# Tuning a minibinder against PAI 1

The target is protease synthase and sporulation negative regulatory protein PAI 1 from Lentisphaerota, or possibly one domain of it.

Target sequence: MDIHLRILDKAELALVRRVADIVWPITFQEILSPEQMAYMMEMMYAAEVMEREYDEGVSFCGVFDEEKPIGYLAWGRSDSAPDTAKLHKCYLLPEYQGKGIGSMMLNKAKVYAKEAGFAKLRLNVNRNNAKAIKAYVRNGFQTVETVDRAIGHGFFMNDYVMEAEI

The binder is a 69-residue minibinder with four helices.

Starting sequence: MLTKKEKRENYVKESEKVQKEFLKKHGKTKAEVLLDDKLFDEFKKLTLYTYYFHMYGEGAAKAFIALIN

Co-folded model of the target and the binder:
């Protein structure tokens, strides 16, 4: 097992969608309806959406076991404050969980954001995603806000907003 | 009755086996599968079926695959 992370170029964003197609059903099976999951997958992972985010300065990073993509993260400037970065995506295939790889990914996101000049790293996590919340707390994040945001079609994102100082 | 941890361990073992067999059958690397729309669709369905089967049972696995077909 040879785990490494690297920044993806625009042509590689399709790999993010491929991993998401597997990891999202597994992650959200007991949290989101199939209809809401399909809606959110297009809202966040359509090729044109991710390409636009990339062009606007969002950094995408792949997590690899040798040449196999096993996870990904994405981060950029947060709209909430000029000193704050936002971790938009952070996912790992279930067979790679429980091995410290998730903590390595979060540490890398903090390092990337700190090197870019940010003082804080902010994220949203579904309130019913207990496994992810526990991992974030273990890695220095704390809840700073609770939000219910309408995203269209009668769907809501029911999240904690969590932050870590970096 | 198996714990969630034991079910996940069974998934990991079986997933490794069936994915190796898939790659051997098609004469492809994992990277090549990820670049081929048809092969990736089959690989995805195989992986997700295996996960749902071990975590939730055969009925849930069949129902899930029916939703994404």
């Amino acid at each position: 097992m040879d785990i490494h992370l690297r920044i993806l170029d625009k042509a590689e964003l399709a790999l993010v969608r491929r991993v998401a197609d597997i990891v999202w059903p597994i992650t959200f099976q007991e949290i989101l309806s199939p209809e809401q999951m399909a809606y959110m997958m297009e809202m966040m992972y359509a090729a044109e959406v991710m390409e636009r985010e990339y062009d606007e300065g969002v950094s995408f990073c792949g997590v690899f076991d040798e040449e196999k993509p096993i996870g990904y993260l994405a981060w950029g400037r947060s709209d909430s404050a000029p000193d704050t970065a936002k971790l938009h995506k952070c996912y790992l295939l279930p067979e790679y969980q429980g091995k410290g790889i998730g903590s390595m990914m979060l540490n890398k996101a903090k390092v990337y954001a700190k090197e870019a000049g940010f003082a804080k790293l902010r994220l949203n996590v579904n309130r019913n995603n207990a496994k992810a919340i526990k991992a974030y707390v273990r890695n220095g994040f704390q809840t700073v806000e609770t939000v219910d945001r309408a995203i269209g079609h009668g769907f809501f994102m029911n999240d904690y907003v969590m932050e870590a100082e970096i | 009755m198996l714990t969630k941890k034991e079910k996940r361990e069974n998934y990991v073992k079986e997933s490794e086996k069936v994915q190796k067999e898939f790659l051997k059958k098609h004469g492809k690397t994992k990277a090549e599968v990820l670049l081929d729309d048809k092969l990736f669709d089959e690989f995805k369905k195989l992986t997700l079926y295996t996960y749902y089967f071990h975590m939730y049972g055969e009925g849930a696995a069949k129902a899930f695959i029916a939703l994404i077909n």

The target's site includes a helix where nonpolar I22, P25 and I26 lie beside charged R18 and D21, followed by a loop carrying Q29 and E30. It extends to K68 and P69 on a strand, and to P94 and E95 on another helix. Binder helix 3 starts out along the nonpolar patch, with helix 2 by the strand and helix 1 by target E95.

All structures and outcomes here are computed rather than measured, and each effect comes from comparing predicted interfaces. Each variant adds one binder mutation to the working design, the best design up to that point.

## 1. D37I

Prediction places D37I far below the working design. Binder D37 forms a salt bridge with target R18, whereas the variant cannot be placed on the target with confidence. Isoleucine has no charge to pair with arginine, so losing that bridge is the likely cause.

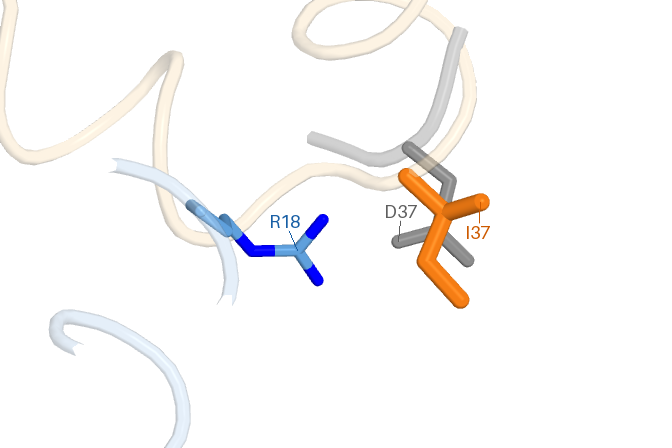
D37I beside target R18, with the old side chain in gray, the new one in orange and the target in blue. Only one of the repeated predictions is pictured each time, with dashes for its possible hydrogen bonds; a bond that most other predictions lack is treated as absent in the text.

## 2. Y51R

If we introduce Y51R, we can expect looser binding. Binder Y51, on helix 3, rests against target I26 and P94. With arginine, the binder adopts a different pose and the new side chain meets target P34. A charged group probably suits the original nonpolar surroundings poorly.

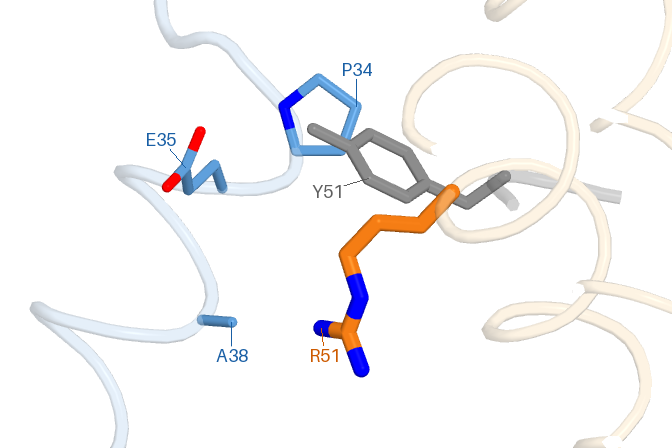
Y51R with target P34, E35 and A38, the old binder laid onto the new pose.

## 3. K30Y

Versus the working design, K30Y is predicted to be a much stronger binder. On helix 2, binder K30 lies against target K68, bringing two positive charges together. Tyrosine keeps that contact without the charge and also reaches target P69. Elsewhere, binder S15 gains a hydrogen bond to target E95. Relief of repulsion and the fit of the ring may both contribute. K30Y joins the working design.

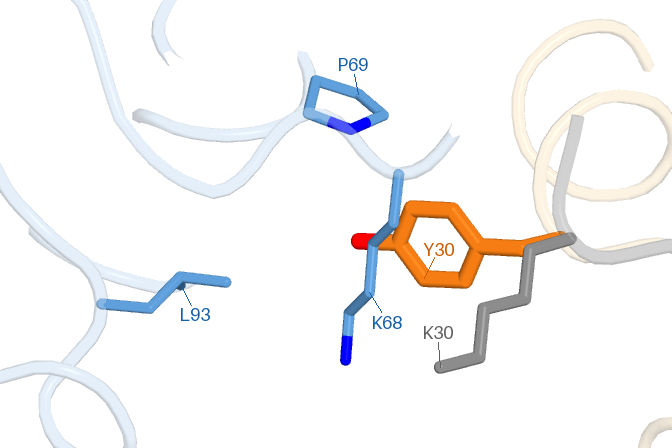
K30Y with target K68, P69 and L93.

## 4. Y51V

The binder carrying Y51V roughly matches the working design in modelled binding. Valine touches target I26 just as tyrosine does, suggesting that a small nonpolar group is enough here. Binder R8 loses its hydrogen bond to the backbone of target P94, and binder Y11 loses contact with target E95, at no evident net cost. The working design keeps Y51.

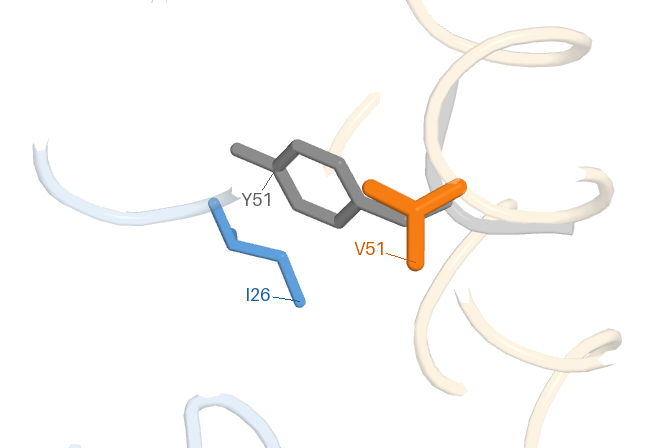
Y51V beside target I26.

## 5. L48K

Predicted binding under L48K is severely impaired. Binder L48, on helix 3, nestles against target I22, P25 and I26. Lysine retains only P25 of these, while hydrogen-bonding to the backbone of target D21. Binder Y52 and Y56 also lose contacts, and binder Q19 replaces S15 in bonding to target E95. The new hydrogen bonds apparently cannot repay the cost of putting a charge on a hydrophobic patch.

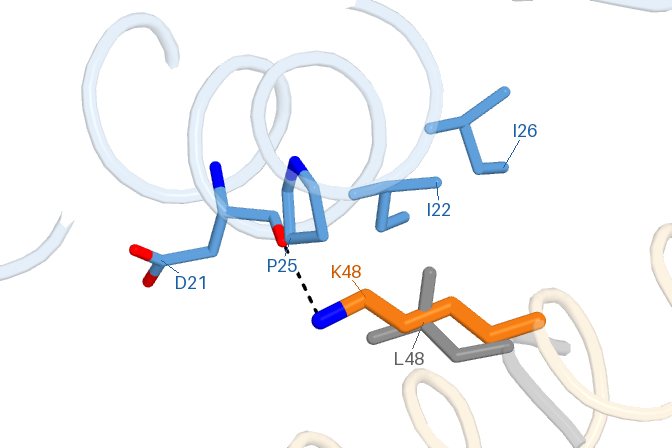
L48K with target D21, I22, P25 and I26.

## 6. F43Q

Modelling puts F43Q far beneath the working design. Binder F43, also on helix 3, leans on target I22, and with glutamine no reliable arrangement of the complex emerges. The ring may supply necessary hydrophobic contact, support the binder's own fold, or both.

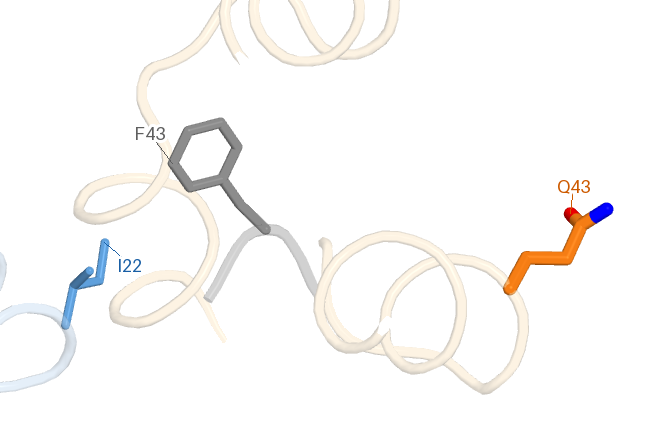
F43Q beside target I22, the variant laid onto the earlier design's pose.

## 7. R8F

With R8F, we can expect binding to hold steady. Binder R8, on helix 1, hydrogen-bonds to the backbone of target P94 but sits near the like charge of target K131. Phenylalanine trades both for packing against P94, while binder Y11, S15 and Y56 lose contacts. Gains and losses may cancel, and R8 stays.

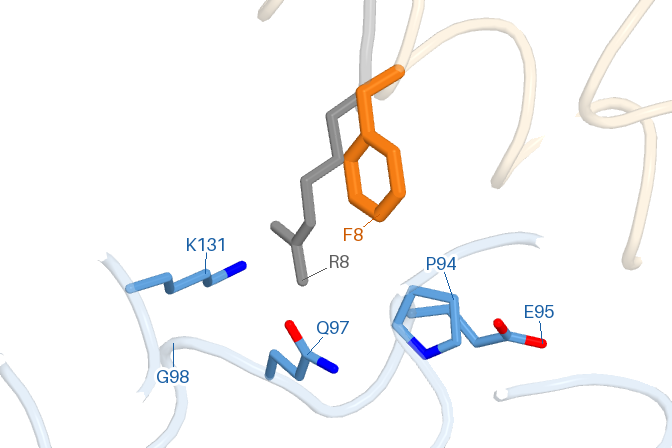
R8F with target P94, E95, Q97, G98 and K131.

## 8. Y30I

Compared with the working design, Y30I is predicted to bind far more weakly. Binder Y30 lies against target K68 and P69. Isoleucine, in a changed pose, instead touches target L93 and E95 and bonds to E95 through its backbone. Since isoleucine is also uncharged, simply removing the original lysine's charge seems insufficient at this position.

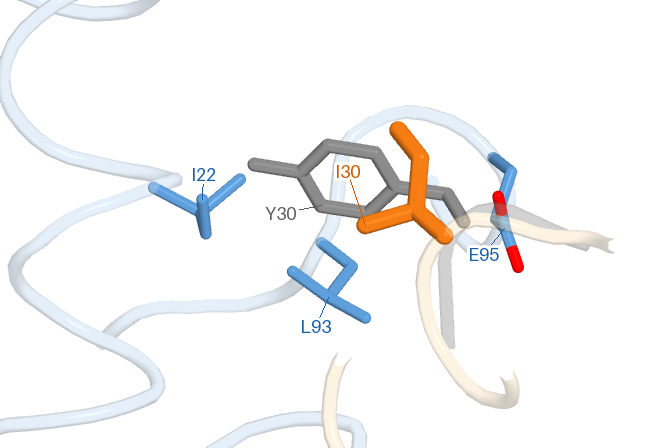
Y30I with target I22, L93 and E95, the old binder laid onto the new pose.

## 9. R8Y

The binder carrying R8Y underperforms the working design in predicted binding. Tyrosine removes the charge near target K131, packs against target P94, and hydrogen-bonds to the backbone of E95 as well as that of P94, arginine's partner. Binder Y30 also gains a bond to the backbone of target P69. These contacts look favorable and do not explain the decline, especially as phenylalanine is tolerated here.

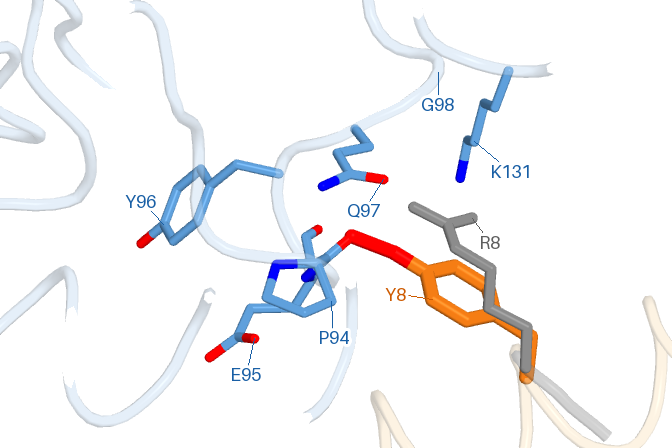
R8Y with target P94, E95, Y96, Q97, G98 and K131.

## 10. T29S

Computed binding under T29S is preserved. Neither threonine nor serine at this binder loop position makes lasting contact with the target, which probably explains why losing a methyl group matters little. The mutation is not carried forward.

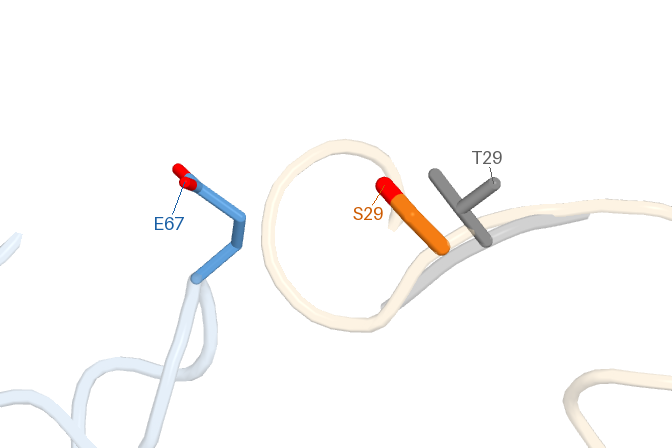
T29S with target E67.

## 11. Y30H

Prediction places Y30H about level with the working design. Histidine keeps tyrosine's contact with target K68 but gives up P69, and binder Y56 stops packing against target E30. Histidine and tyrosine both offer a flat ring with a polar group, which may be what lysine and isoleucine lack. Y30 remains.

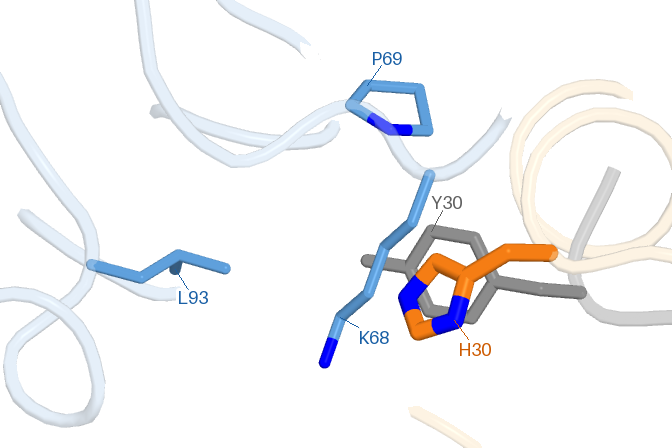
Y30H with target K68, P69 and L93.

## 12. L67M

If we introduce L67M, modelled binding stays about the same. On binder helix 4, leucine and methionine both rest on target P34, so this contact seems to accept either nonpolar shape. The working design retains L67.

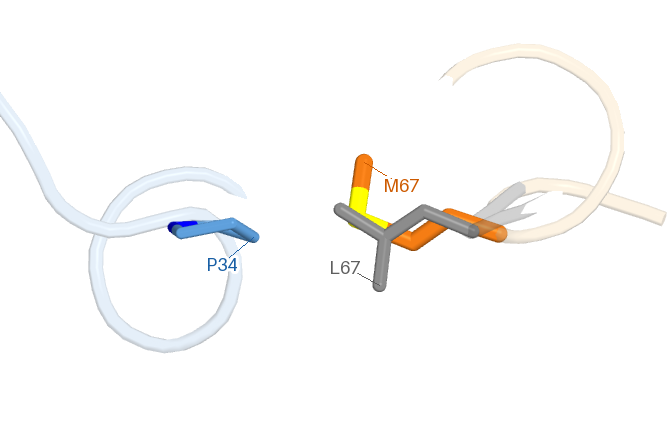
L67M beside target P34.

## 13. Q19M

Versus the working design, Q19M is predicted to be an equally good binder. Binder Q19, on helix 1, only grazes target K68 and E95, while methionine settles against K68. The bond from binder S15 to target E95 disappears, as does the packing of binder Y56 against target E30. The exchange brings no clear gain, and Q19 stays.

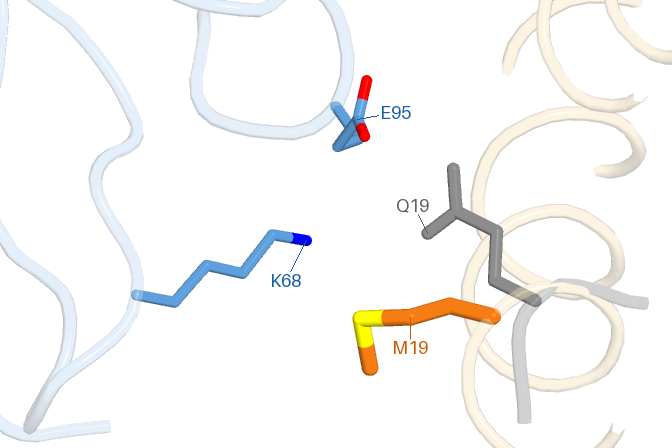
Q19M with target K68 and E95.

## 14. V18Y

The binder carrying V18Y is expected to bind about as well as the working design. Neither residue at this helix 1 position consistently touches the target, so the larger ring presumably has little to add. Target E95 switches its hydrogen bond from binder S15 to Q19. The mutation is not kept.

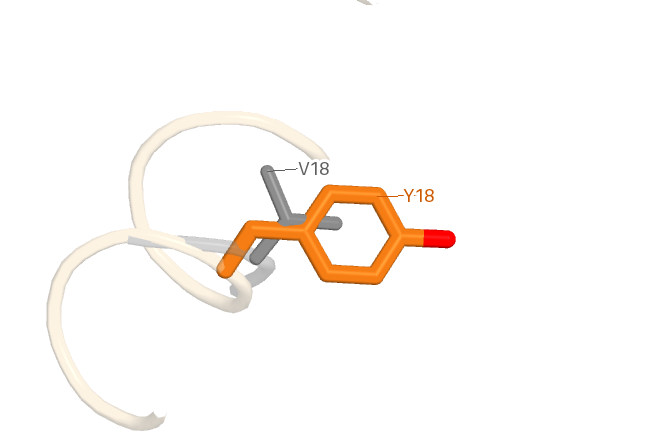
V18Y, with no target residue close enough to be drawn.

## 15. Y51F

Predicted binding under Y51F is essentially unchanged. The ring still meets target I26, suggesting that the hydroxyl is dispensable, as the valine variant also implies. Binder Y30 gains a hydrogen bond to the target backbone, while binder R8 and Y52 lose theirs. Y51 is retained.

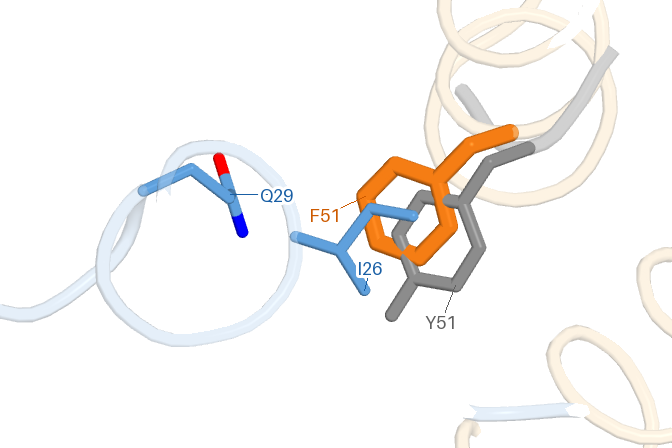
Y51F with target I26 and Q29.

## 16. S15D

Modelling places S15D above the working design. On helix 1, binder S15 hydrogen-bonds to target E95, whereas aspartate puts a like charge beside it, which would normally be unfavorable. The local contact therefore does not explain the gain.

Elsewhere, binder Q19 bonds to target E95, binder L35 meets target A14, and binder T47 meets target I22. Binder R8 no longer sits close to target K131, although binder L48 and Y52 lose contacts with target P25. The benefit may come from this wider readjustment. S15D joins the working design.

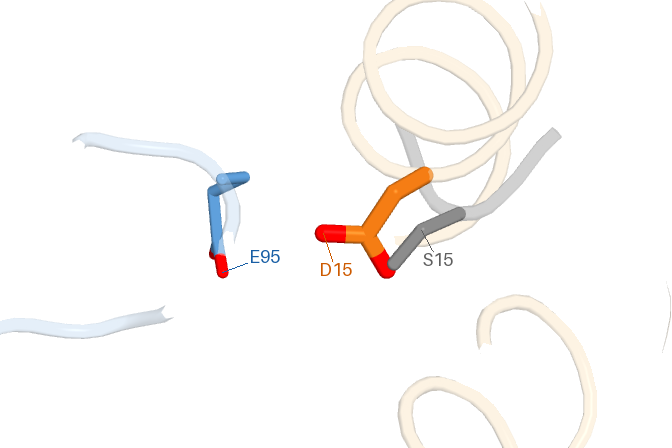
S15D beside target E95.

## 17. Y30F

If we introduce Y30F, we can expect much looser binding. In the working design, binder Y30 now packs only against target K68, while phenylalanine also reaches P69 and L93. Contacts with target P25 return, but binder R8 again approaches target K131, and binder Y11, L35 and Y56 lose contacts.

Taken with the histidine and isoleucine variants, this suggests that a polar group on the ring matters more than extra packing. However, Y30 shows no hydrogen bond to the target in the working design, so the hydroxyl's role is uncertain.

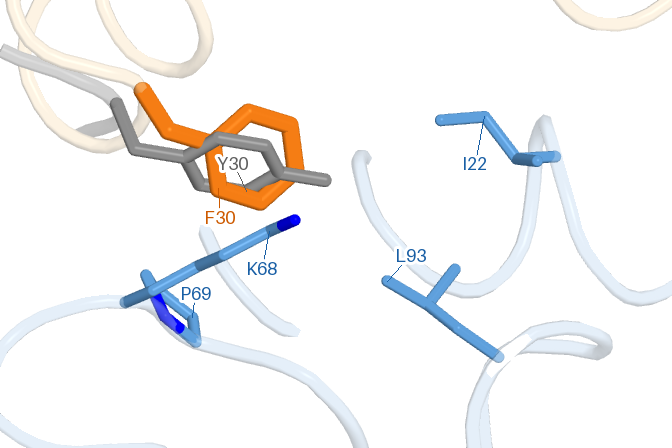
Y30F with target I22, K68, P69 and L93.

## The final design

The best design overall is K30Y/S15D. It is predicted to bind far better than the starting design, and its interface is modelled with confidence.

Final sequence: MLTKKEKRENYVKEDEKVQKEFLKKHGKTYAEVLLDDKLFDEFKKLTLYTYYFHMYGEGAAKAFIALIN

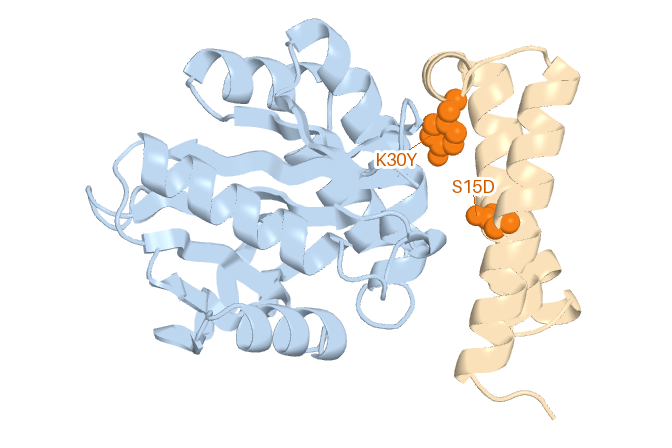
The whole final complex, with the target in pale blue, the binder in pale orange and the K30Y/S15D side chains as orange spheres.

## What this target wants from a binder

The predictions favor a hydrophobic face on binder helix 3, over the target patch around I22 and I26. Keep binder F43 and L48, where glutamine and lysine respectively are very costly. Binder position 51 accepts tyrosine, phenylalanine or valine but fares worse with arginine. Beside this face, keep acidic binder D37 paired with target R18.

At binder position 30, facing target K68, the predictions favor a ring with a polar group, either tyrosine or histidine. Avoid lysine, isoleucine and phenylalanine there.

On binder helix 1, they favor aspartate over serine at position 15, perhaps through indirect effects, and arginine or phenylalanine over tyrosine at position 8. The mutations tried at binder positions 18, 19, 29 and 67 make little predicted difference.